Student: A glutamate in a loop of our target, a glutaredoxin domain-containing protein from Actinomycetota, meets three consecutive residues of the starting antibody Fv.

The target sequence is: MARDVVLYVEQPGSMEGTQTEEFLREMGVNFTIRNIADGDEKAVAELERLEASTTPVTVAGDEVIVGFDRERLEKLAKS

The starting design is: VH: EVQLVESGGGLVQPGGSLRLSCAASGFTFRLRAMVWVRQAPGKGLEWVAFITGLSGSTYYADTMKGRFTISRDNSKNTLYLQMNSLRAEDTAVYYCTRPGSGGKHLDVWGQGTLVTVSS VL: DIQMTQSPSSLSASVGDRVTITCSASSSVDDVYWYQQKPGKSPKPWIYRTSNLASGVPSRFSGSGSGTDFTLTISSLQPEDFATYYCQHTEGAFRTFGQGTKVEIK

Computed backbone of the complex, before any changes:
């Protein structure tokens, strides 16, 4: 049962964004990266809806993981 | 309507300092990267600085590095450029700009504010 | 460090003429972006991703090129096309502009 997983980042220059991306790839998660520094309007609208105050943000269905949260990202990878 | 309005330009002596402001409206400012570009009288466009929205990562053209600081106050929808150790060659119109979709071009420009560095 | 060189620096042409402006990069780039600037005004986006006209840009304008060589063409120059045109490339956070091409009506 695959969920759509989206990782929202601000690149270049985010160490935590890079850590999260590398961790998700290492765990074998299928995900899409969206960079709001590129003016991606869909990504901007989603982060606005979520009232995000920082990046990275990982979204999978109802789950929203802020920053590099190893434990929550591991749980996401196993579901 | 998306708008960018610069202010704070004026006459300043060499070695002086000046802070430019850019008031943003009509879009979610805190989520958008912002850019300063300048244009000396009768000359071409020159990129000055870039800042990301939430994370606030900053980048500068080599000729401005160490003298200029880009910053933002997301609660006030305002972009800043602090200019120190000003030189005659810094005389220019300074534009506040916003990268467009895909991040490669600048889709919204202010009217500019003139900085004149002269004795 | 990629440099963008425009040619010519200025030109004078008659209404109805075909005008071509070139933009050369010092090494291969993926795309260039063009701006139109009229005297006393801020620049306007004109062509994005080499060949795509910005909203409201007349169809007499076109863009083309790849690698190091890019062009902006006006098929039949009109009086309102009097302006300076800039090409631009972006690499990460860094933006490099050509020096501009001023188009004057003869």
């Amino acid at each position: 049962m695959a969920r759509d997983v989206v990782l929202y980042v601000e690149q270049p220059g985010s160490m935590e964004g890079t850590q999260t991306e590398e961790f998700l790839r290492e765990m074998g998660v299928n995900f899409t990266i969206r960079n709001i520094a590129d003016g991606d309007e869909k990504a901007v609208a989603e982060l606005e809806r979520l009232e995000a105050s920082t990046t990275p943000v990982t979204v999978a269905g109802d789950e929203v993981i802020v920053g590099f949260d190893r434990e929550r990202l591991e749980k996401l990878a196993k579901s | 309507e998306v708008q960018l309005v610069e202010s704070g330009g004026g006459l300043v002596q060499p070695g002086g300092s000046l802070r430019l402001s850019c008031a943003a409206s009509g879009f979610t400012f805190r989520l958008r990267a912002m850019v300063w570009v300048r244009q000396a009288p009768g000359k071409g466009l020159e990129w000055v600085a870039f800042i990301t929205g939430l994370s606030g990562s900053t980048y500068y053209a080599d000729t401005m590095k160490g003298r200029f600081t880009i910053s933002r106050d997301n609660s006030k929808n305002t972009l800043y450029l602090q200019m120190n150790s000003l030189r005659a060659e810094d005389t220019a119109v300074y534009y506040c700009t916003r990268p467009g979709s895909g991040g490669k071009h600048l889709d919204v420009w202010g009217q500019g504010t003139l900085v004149t560095v002269s004795s | 460090d990629i440099q963008m060189t425009q040619s010519p620096s200025s030109l004078s042409a008659s209404v109805g003429d075909r005008v071509t402006i070139t933009c050369s990069a010092s090494s291969s780039v993926d795309d260039v972006y063009w701006y139109q600037q009229k005297p006393g005004k801020s620049p306007k986006p004109w062509i994005y991703r080499t060949s795509n006209l910005a909203s409201g840009v007349p169809s007499r304008f076109s863009g083309s090129g790849s690698g190091t060589d890019f062009t902006l063409t006006i098929s039949s120059l009109q009086p309102e096309d009097f302006a300076t045109y800039y090409c631009q490339h972006t690499e990460g956070a860094f933006r490099t502009f050509g020096q501009g091409t001023k188009v004057e009506i003869k």

How do they fit together?

Tutor: Every structure here is a model, and every binding outcome is predicted rather than measured. HC and LC mark the binder's heavy and light chains, each numbered sequentially.

That glutamate, target Glu10, hydrogen-bonds to the backbone of HC Gly53, Leu54 and Ser55 in CDR-H2. In CDR-H1, HC Leu31 rests against target Ile36, Val44, Leu47 and Glu48. In CDR-H3, HC Gly102 and Gly103 form main-chain hydrogen bonds with target Asp38.

Student: What happens with HC L54R, S57Y and Y59I together?

Tutor: They are predicted to diminish binding greatly. Originally, HC Leu54 lies against target Glu10, Ser53 and Thr54, HC Ser57 grazes target Pro12 and Gly13, and HC Tyr59 hydrogen-bonds to that proline's backbone. Isoleucine lacks tyrosine's hydroxyl, but the variant cannot be placed reliably, and no single mutation can be blamed.

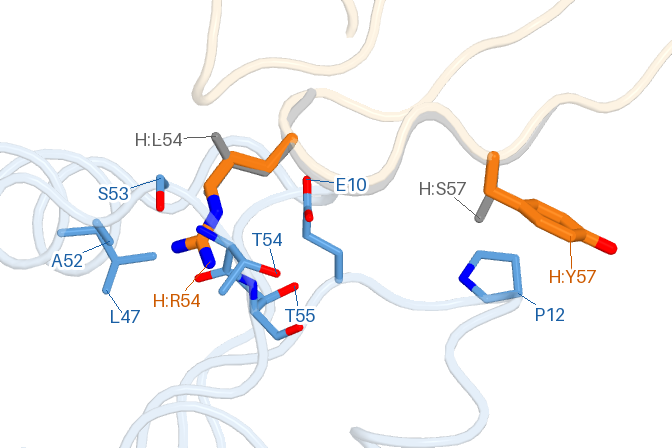
HC L54R and S57Y are overlaid on the earlier pose, with old side chains gray, new ones orange, and target residues including Glu10 and Pro12 blue. Throughout, dashed lines are the polar contacts of just the one model drawn; the text counts only contacts that most of the models share.

Student: And HC L54F alone?

Tutor: It is predicted to be strongly deleterious. Leucine's contacts give way to an uncertain binding arrangement. Phenylalanine is also hydrophobic, so shape may matter beside target Ser53 and Thr54.

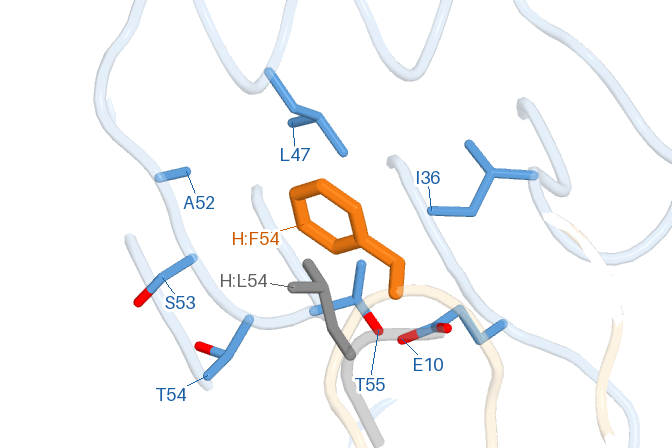
HC L54F is shown with target Glu10, Ser53 and Thr54.

Student: What about HC G103H?

Tutor: The modelled interface deteriorates, so the starting design stays. Glycine's backbone bond to target Asp38 becomes a glancing contact. HC Ala33 gains packing with target Ala37, and HC Ser101 bonds to the backbone of target Gly39 and Glu41, apparently without compensating.

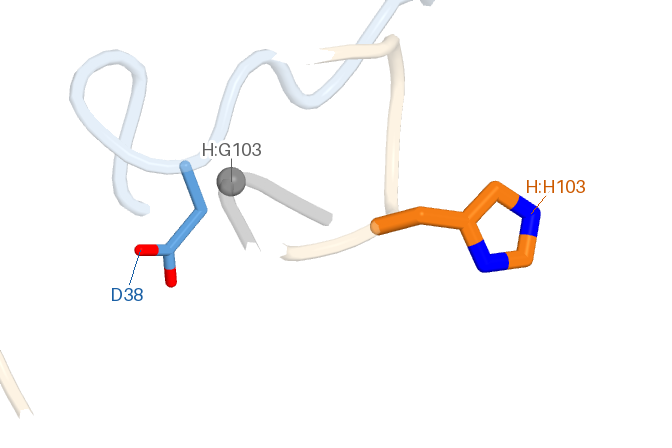
HC G103H appears beside target Asp38, with the old binder laid onto the new pose.

Student: How does its neighbour, HC G102A, fare?

Tutor: This mutation is predicted to boost binding and gives the best design so far. Alanine makes no lasting target contact, and HC positions 102 and 103 both lose their bonds to target Asp38. However, HC Arg32, Ala33 and Ser101 now meet target Val44, Ala37 and Glu41, respectively. The benefit may come indirectly, from the loops settling differently.

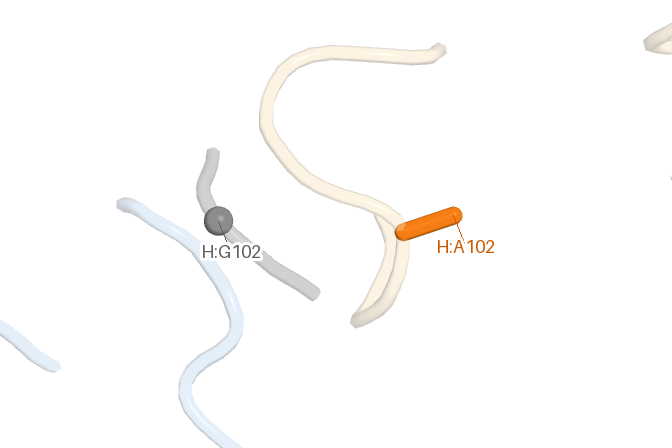
HC G102A is shown with the old binder laid onto the new pose and no target residue close enough to draw.

Student: Building on that, what does HC L54K do?

Tutor: It is predicted to be very harmful. Lysine might seem a natural partner for target Glu10, yet no dependable complex emerges. The existing hydrogen bond uses the binder's backbone, and a long, charged side chain probably replaces leucine's packing poorly.

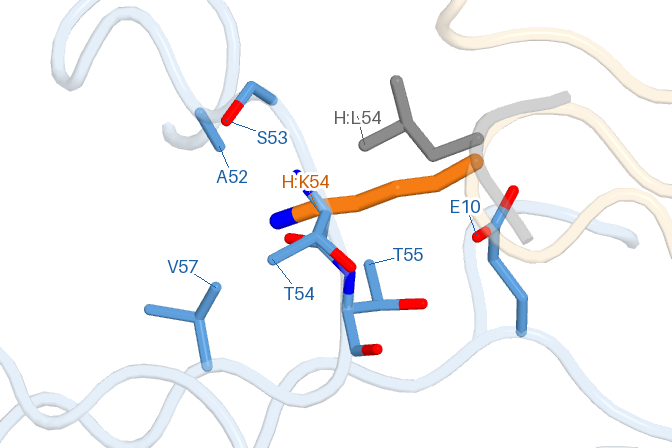
HC L54K is overlaid on the earlier pose near target Glu10, Ser53 and Thr54.

Student: What about HC T52Y?

Tutor: The modelled interface deteriorates sharply. Threonine touches target Glu10, while tyrosine also reaches target Gln11, Pro12 and Ala37, hydrogen-bonding to the backbone of the first two. Meanwhile, HC Arg32, Ala33 and Tyr59 lose their packing. The large ring seems to win contacts at its neighbours' expense.

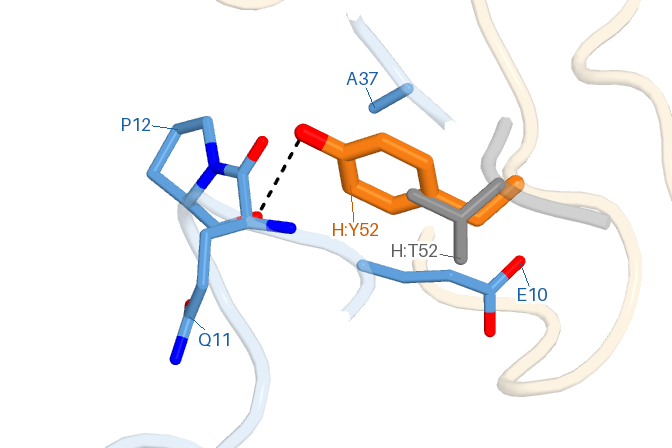
HC T52Y is shown among target Glu10, Gln11, Pro12 and Ala37.

Student: And HC T28N, in CDR-H1?

Tutor: It is predicted to diminish binding greatly. Both threonine and asparagine hydrogen-bond to target Glu48 and rest against it, so the contacts do not explain this result.

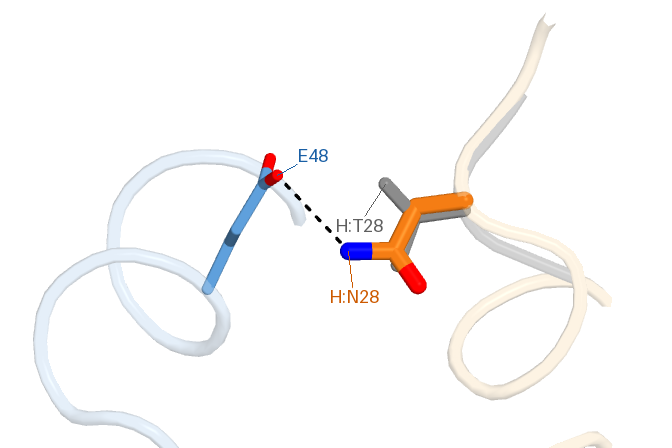
HC T28N appears beside target Glu48.

Student: What comes of combining HC G53Y, L54Q and S57R?

Tutor: This step is predicted to be highly deleterious, leaving no trustworthy placement. It alters two residues whose backbones hold target Glu10, plus a serine at the fringe. Replacing glycine with a bulky ring could distort that loop, though the effects cannot be separated.

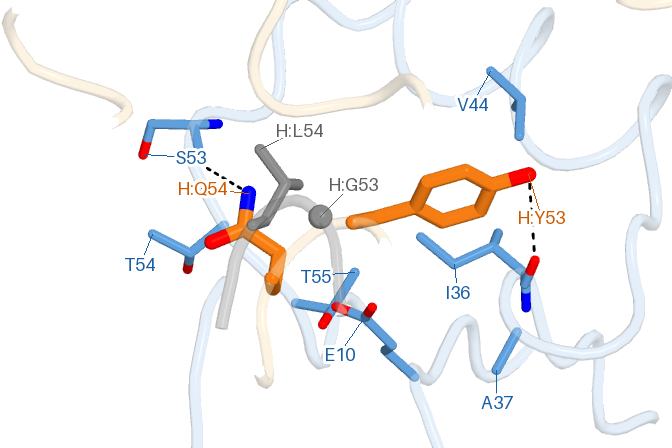
HC L54Q and G53Y are shown with target Glu10, Ile36 and Thr54.

Student: How about HC L54Y by itself?

Tutor: The modelled interface deteriorates severely, and the binder's position is again unresolved. Aromatic and positively charged replacements have now fared alike, suggesting that the surface at target Ser53 and Thr54 suits leucine's smaller, branched, nonpolar side chain.

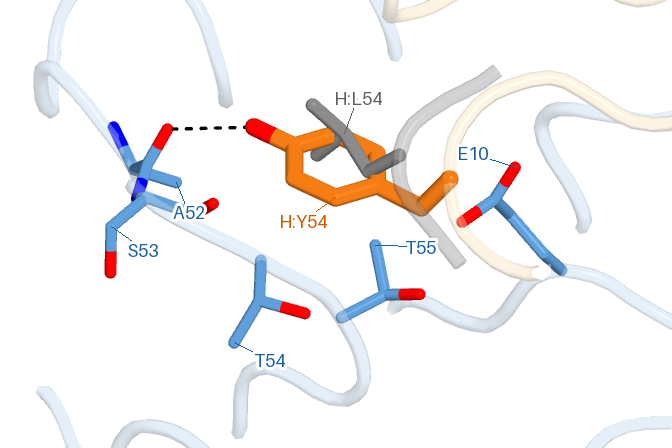
HC L54Y appears with target Glu10, Ser53 and Thr54.

Student: What do HC L31W, R32D and G53H do together?

Tutor: They are predicted to be very harmful, with no credible docking. In the best design so far, HC Leu31 covers a largely hydrophobic patch, HC Arg32 forms a salt bridge with target Glu41, and HC Gly53 bonds to target Glu10. Aspartate could repel target Glu41 and the rings could crowd their sites, but neither explanation is isolated.

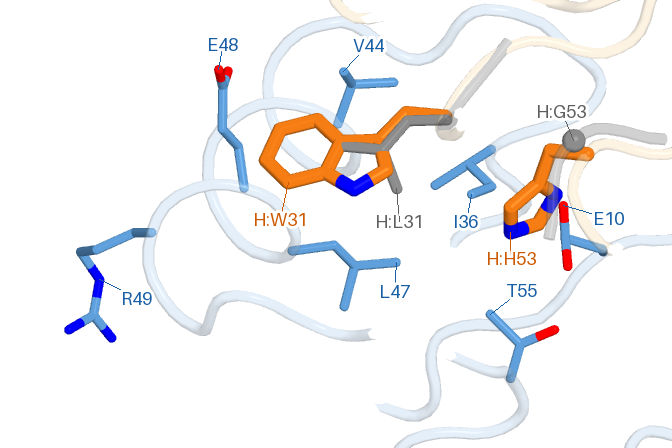
HC L31W and G53H are overlaid on the earlier pose near target Glu10, Val44 and Leu47.

Student: And HC P99V, in CDR-H3?

Tutor: The modelled interface improves, and valine is carried forward alongside HC Ala102. Proline only brushes target Ala37, whereas valine sits against target Asp38. Its branched side chain may fill that space better, or removing proline's ring may relax the backbone.

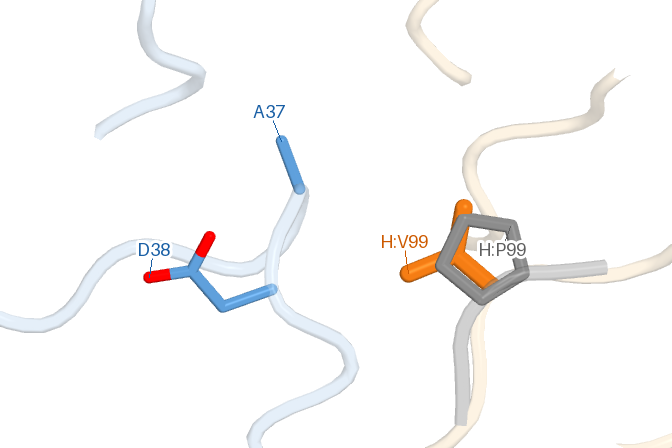
HC P99V is shown with target Ala37 and Asp38.

Student: What happens with LC R95M?

Tutor: It is predicted to diminish binding and is set aside. Neither residue keeps contact with the target from this CDR-L3 position. HC Tyr59 gains a hydrogen bond to the backbone of target Pro12, which leaves the decline unexplained.

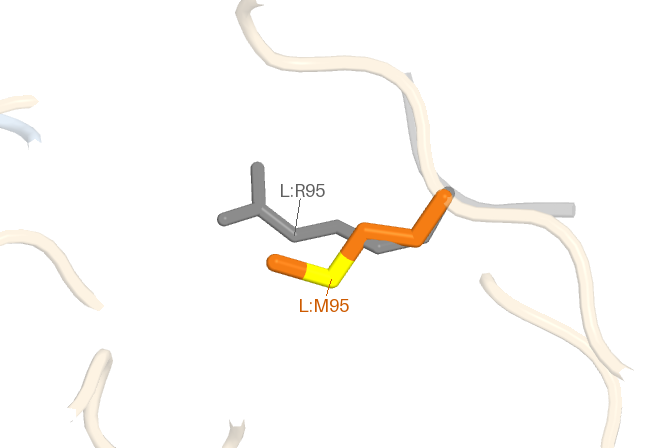
LC R95M is shown with no target residue close enough to draw.

Student: And LC F94G?

Tutor: This too is predicted to be harmful, so it is not kept. Neither phenylalanine nor glycine steadily touches the target. HC Tyr59 gains the same bond, but HC Arg32 loses its packing against target Val44, suggesting an indirect effect.

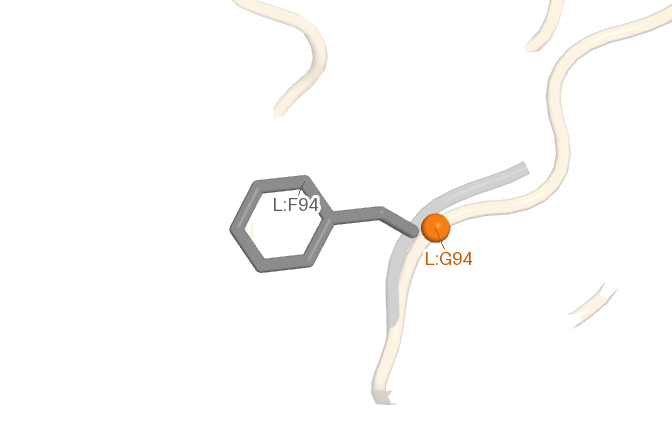
LC F94G appears without any target residue in drawing range.

Student: What if HC A102G, LC F94G and LC R95M come together?

Tutor: The combination is predicted to be beneficial and becomes the best design so far. Where alanine had no stable contact, HC Gly102 bonds backbone to backbone with target Asp38 and Gly39. HC Gly103, Ser101 and Tyr59 gain hydrogen bonds to target Asp38, Glu41 and Pro12, respectively, although HC Thr28, Leu54 and Ser101 lose some packing. The LC residues still make no persistent target contact.

Each LC mutation was unfavourable alone, and the HC mutation reverses an earlier gain, so their effects appear to depend on context. Perhaps the altered CDR-L3 lets CDR-H3 settle differently, but no one mutation can take the credit.

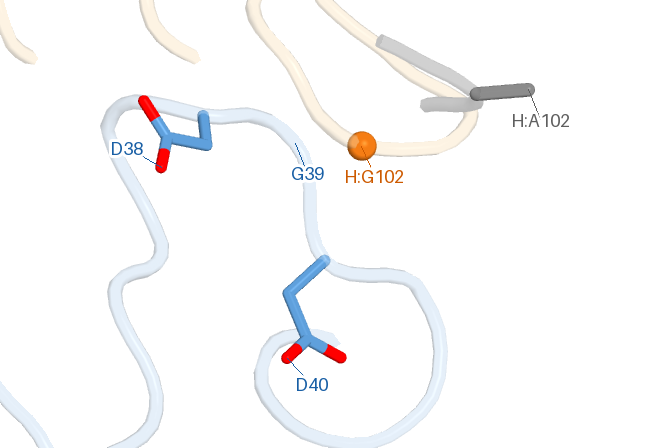
HC A102G is shown with target Asp38, Gly39 and Asp40.

Student: From there, what does HC G100A do?

Tutor: It is predicted to diminish binding drastically. Glycine only skims target Asp38, Gly39 and Glu41, yet with alanine the complex cannot be modelled with confidence. The loop may need glycine's backbone freedom, or lack room for a methyl group.

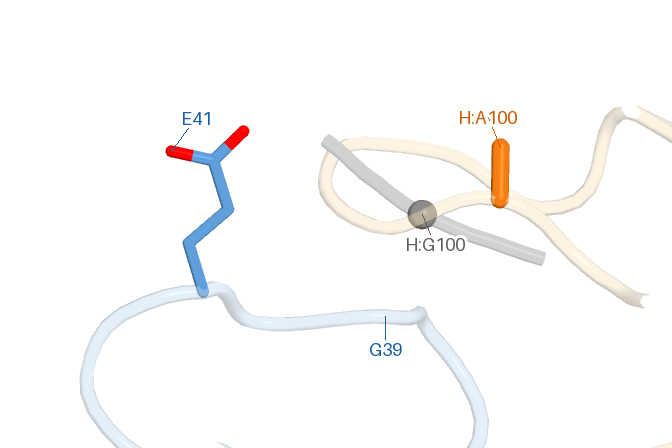
HC G100A appears near target Gly39 and Glu41.

Student: How does HC V99P fare in this setting?

Tutor: Restoring proline is predicted to be deleterious, so valine stays. Its packing against target Asp38 fades to light contact, and HC Ser101 loses its bond to target Glu41. New contacts from HC Lys104 to target Asp38 and LC Ala93 to target Pro12 apparently fall short. Valine is thus favoured in both backgrounds.

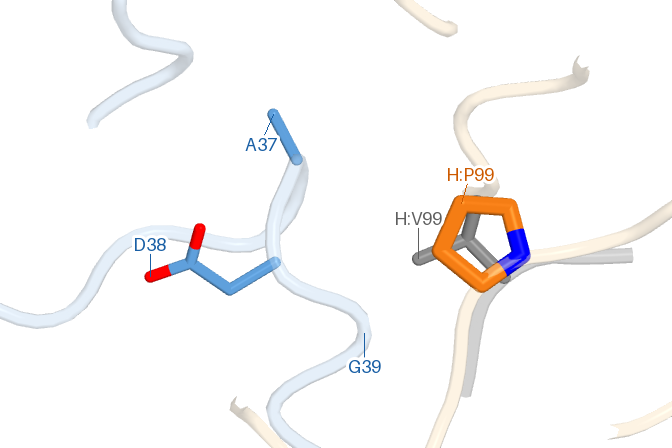
HC V99P is shown with target Ala37, Asp38 and Gly39.

Student: What about HC L31F, L54R and S101T?

Tutor: The modelled interface deteriorates greatly, with no reliable orientation. This step replaces both leucines that lie against the target, plus the serine whose backbone bonds to target Gly39 and Glu41. Losing HC Leu54 might suffice, given the single mutations there, but the others could contribute.

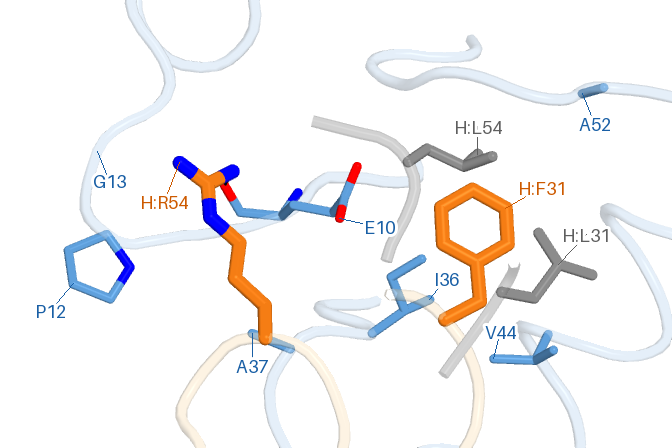
HC L31F and L54R appear with target Glu10, Ile36, Val44 and Ala52.

Student: Which design comes out best overall?

Tutor: The one carrying HC P99V, LC F94G and LC R95M, with HC position 102 back to glycine. Its interface is modelled confidently, and it is predicted to bind far better than the start.

Its sequence is: VH: EVQLVESGGGLVQPGGSLRLSCAASGFTFRLRAMVWVRQAPGKGLEWVAFITGLSGSTYYADTMKGRFTISRDNSKNTLYLQMNSLRAEDTAVYYCTRVGSGGKHLDVWGQGTLVTVSS VL: DIQMTQSPSSLSASVGDRVTITCSASSSVDDVYWYQQKPGKSPKPWIYRTSNLASGVPSRFSGSGSGTDFTLTISSLQPEDFATYYCQHTEGAGMTFGQGTKVEIK

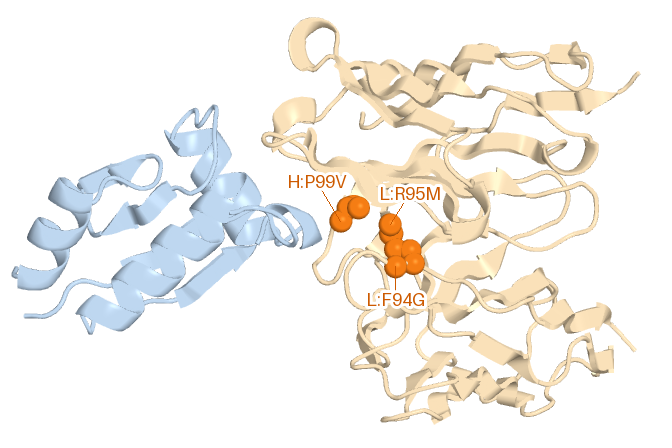
The whole final complex shows the target in pale blue, the binder in pale orange, and side chains that differ from the start as orange spheres.

Student: So what does this target want from a binder?

Tutor: The predictions favour backbone hydrogen bonds at two sites. HC Gly53, Leu54 and Ser55 hold target Glu10, with leucine's side chain against target Ser53 and Thr54. HC residues 101 to 104 bond along target Asp38 and Gly39, supported by branched HC Val99 and glycines at HC 100 and 103. The preference at HC 102 appears to depend on its surroundings.

Around these sites, the models favour hydrophobic HC Leu31 against target Val44 and Leu47, positive HC Arg32 opposite target Glu41, and hydroxyl-bearing HC Thr28 and Tyr59 at target Glu48 and Pro12. They argue against aromatic or positive residues at HC 54, tyrosine at HC 52, asparagine at HC 28, and making either LC mutation on its own.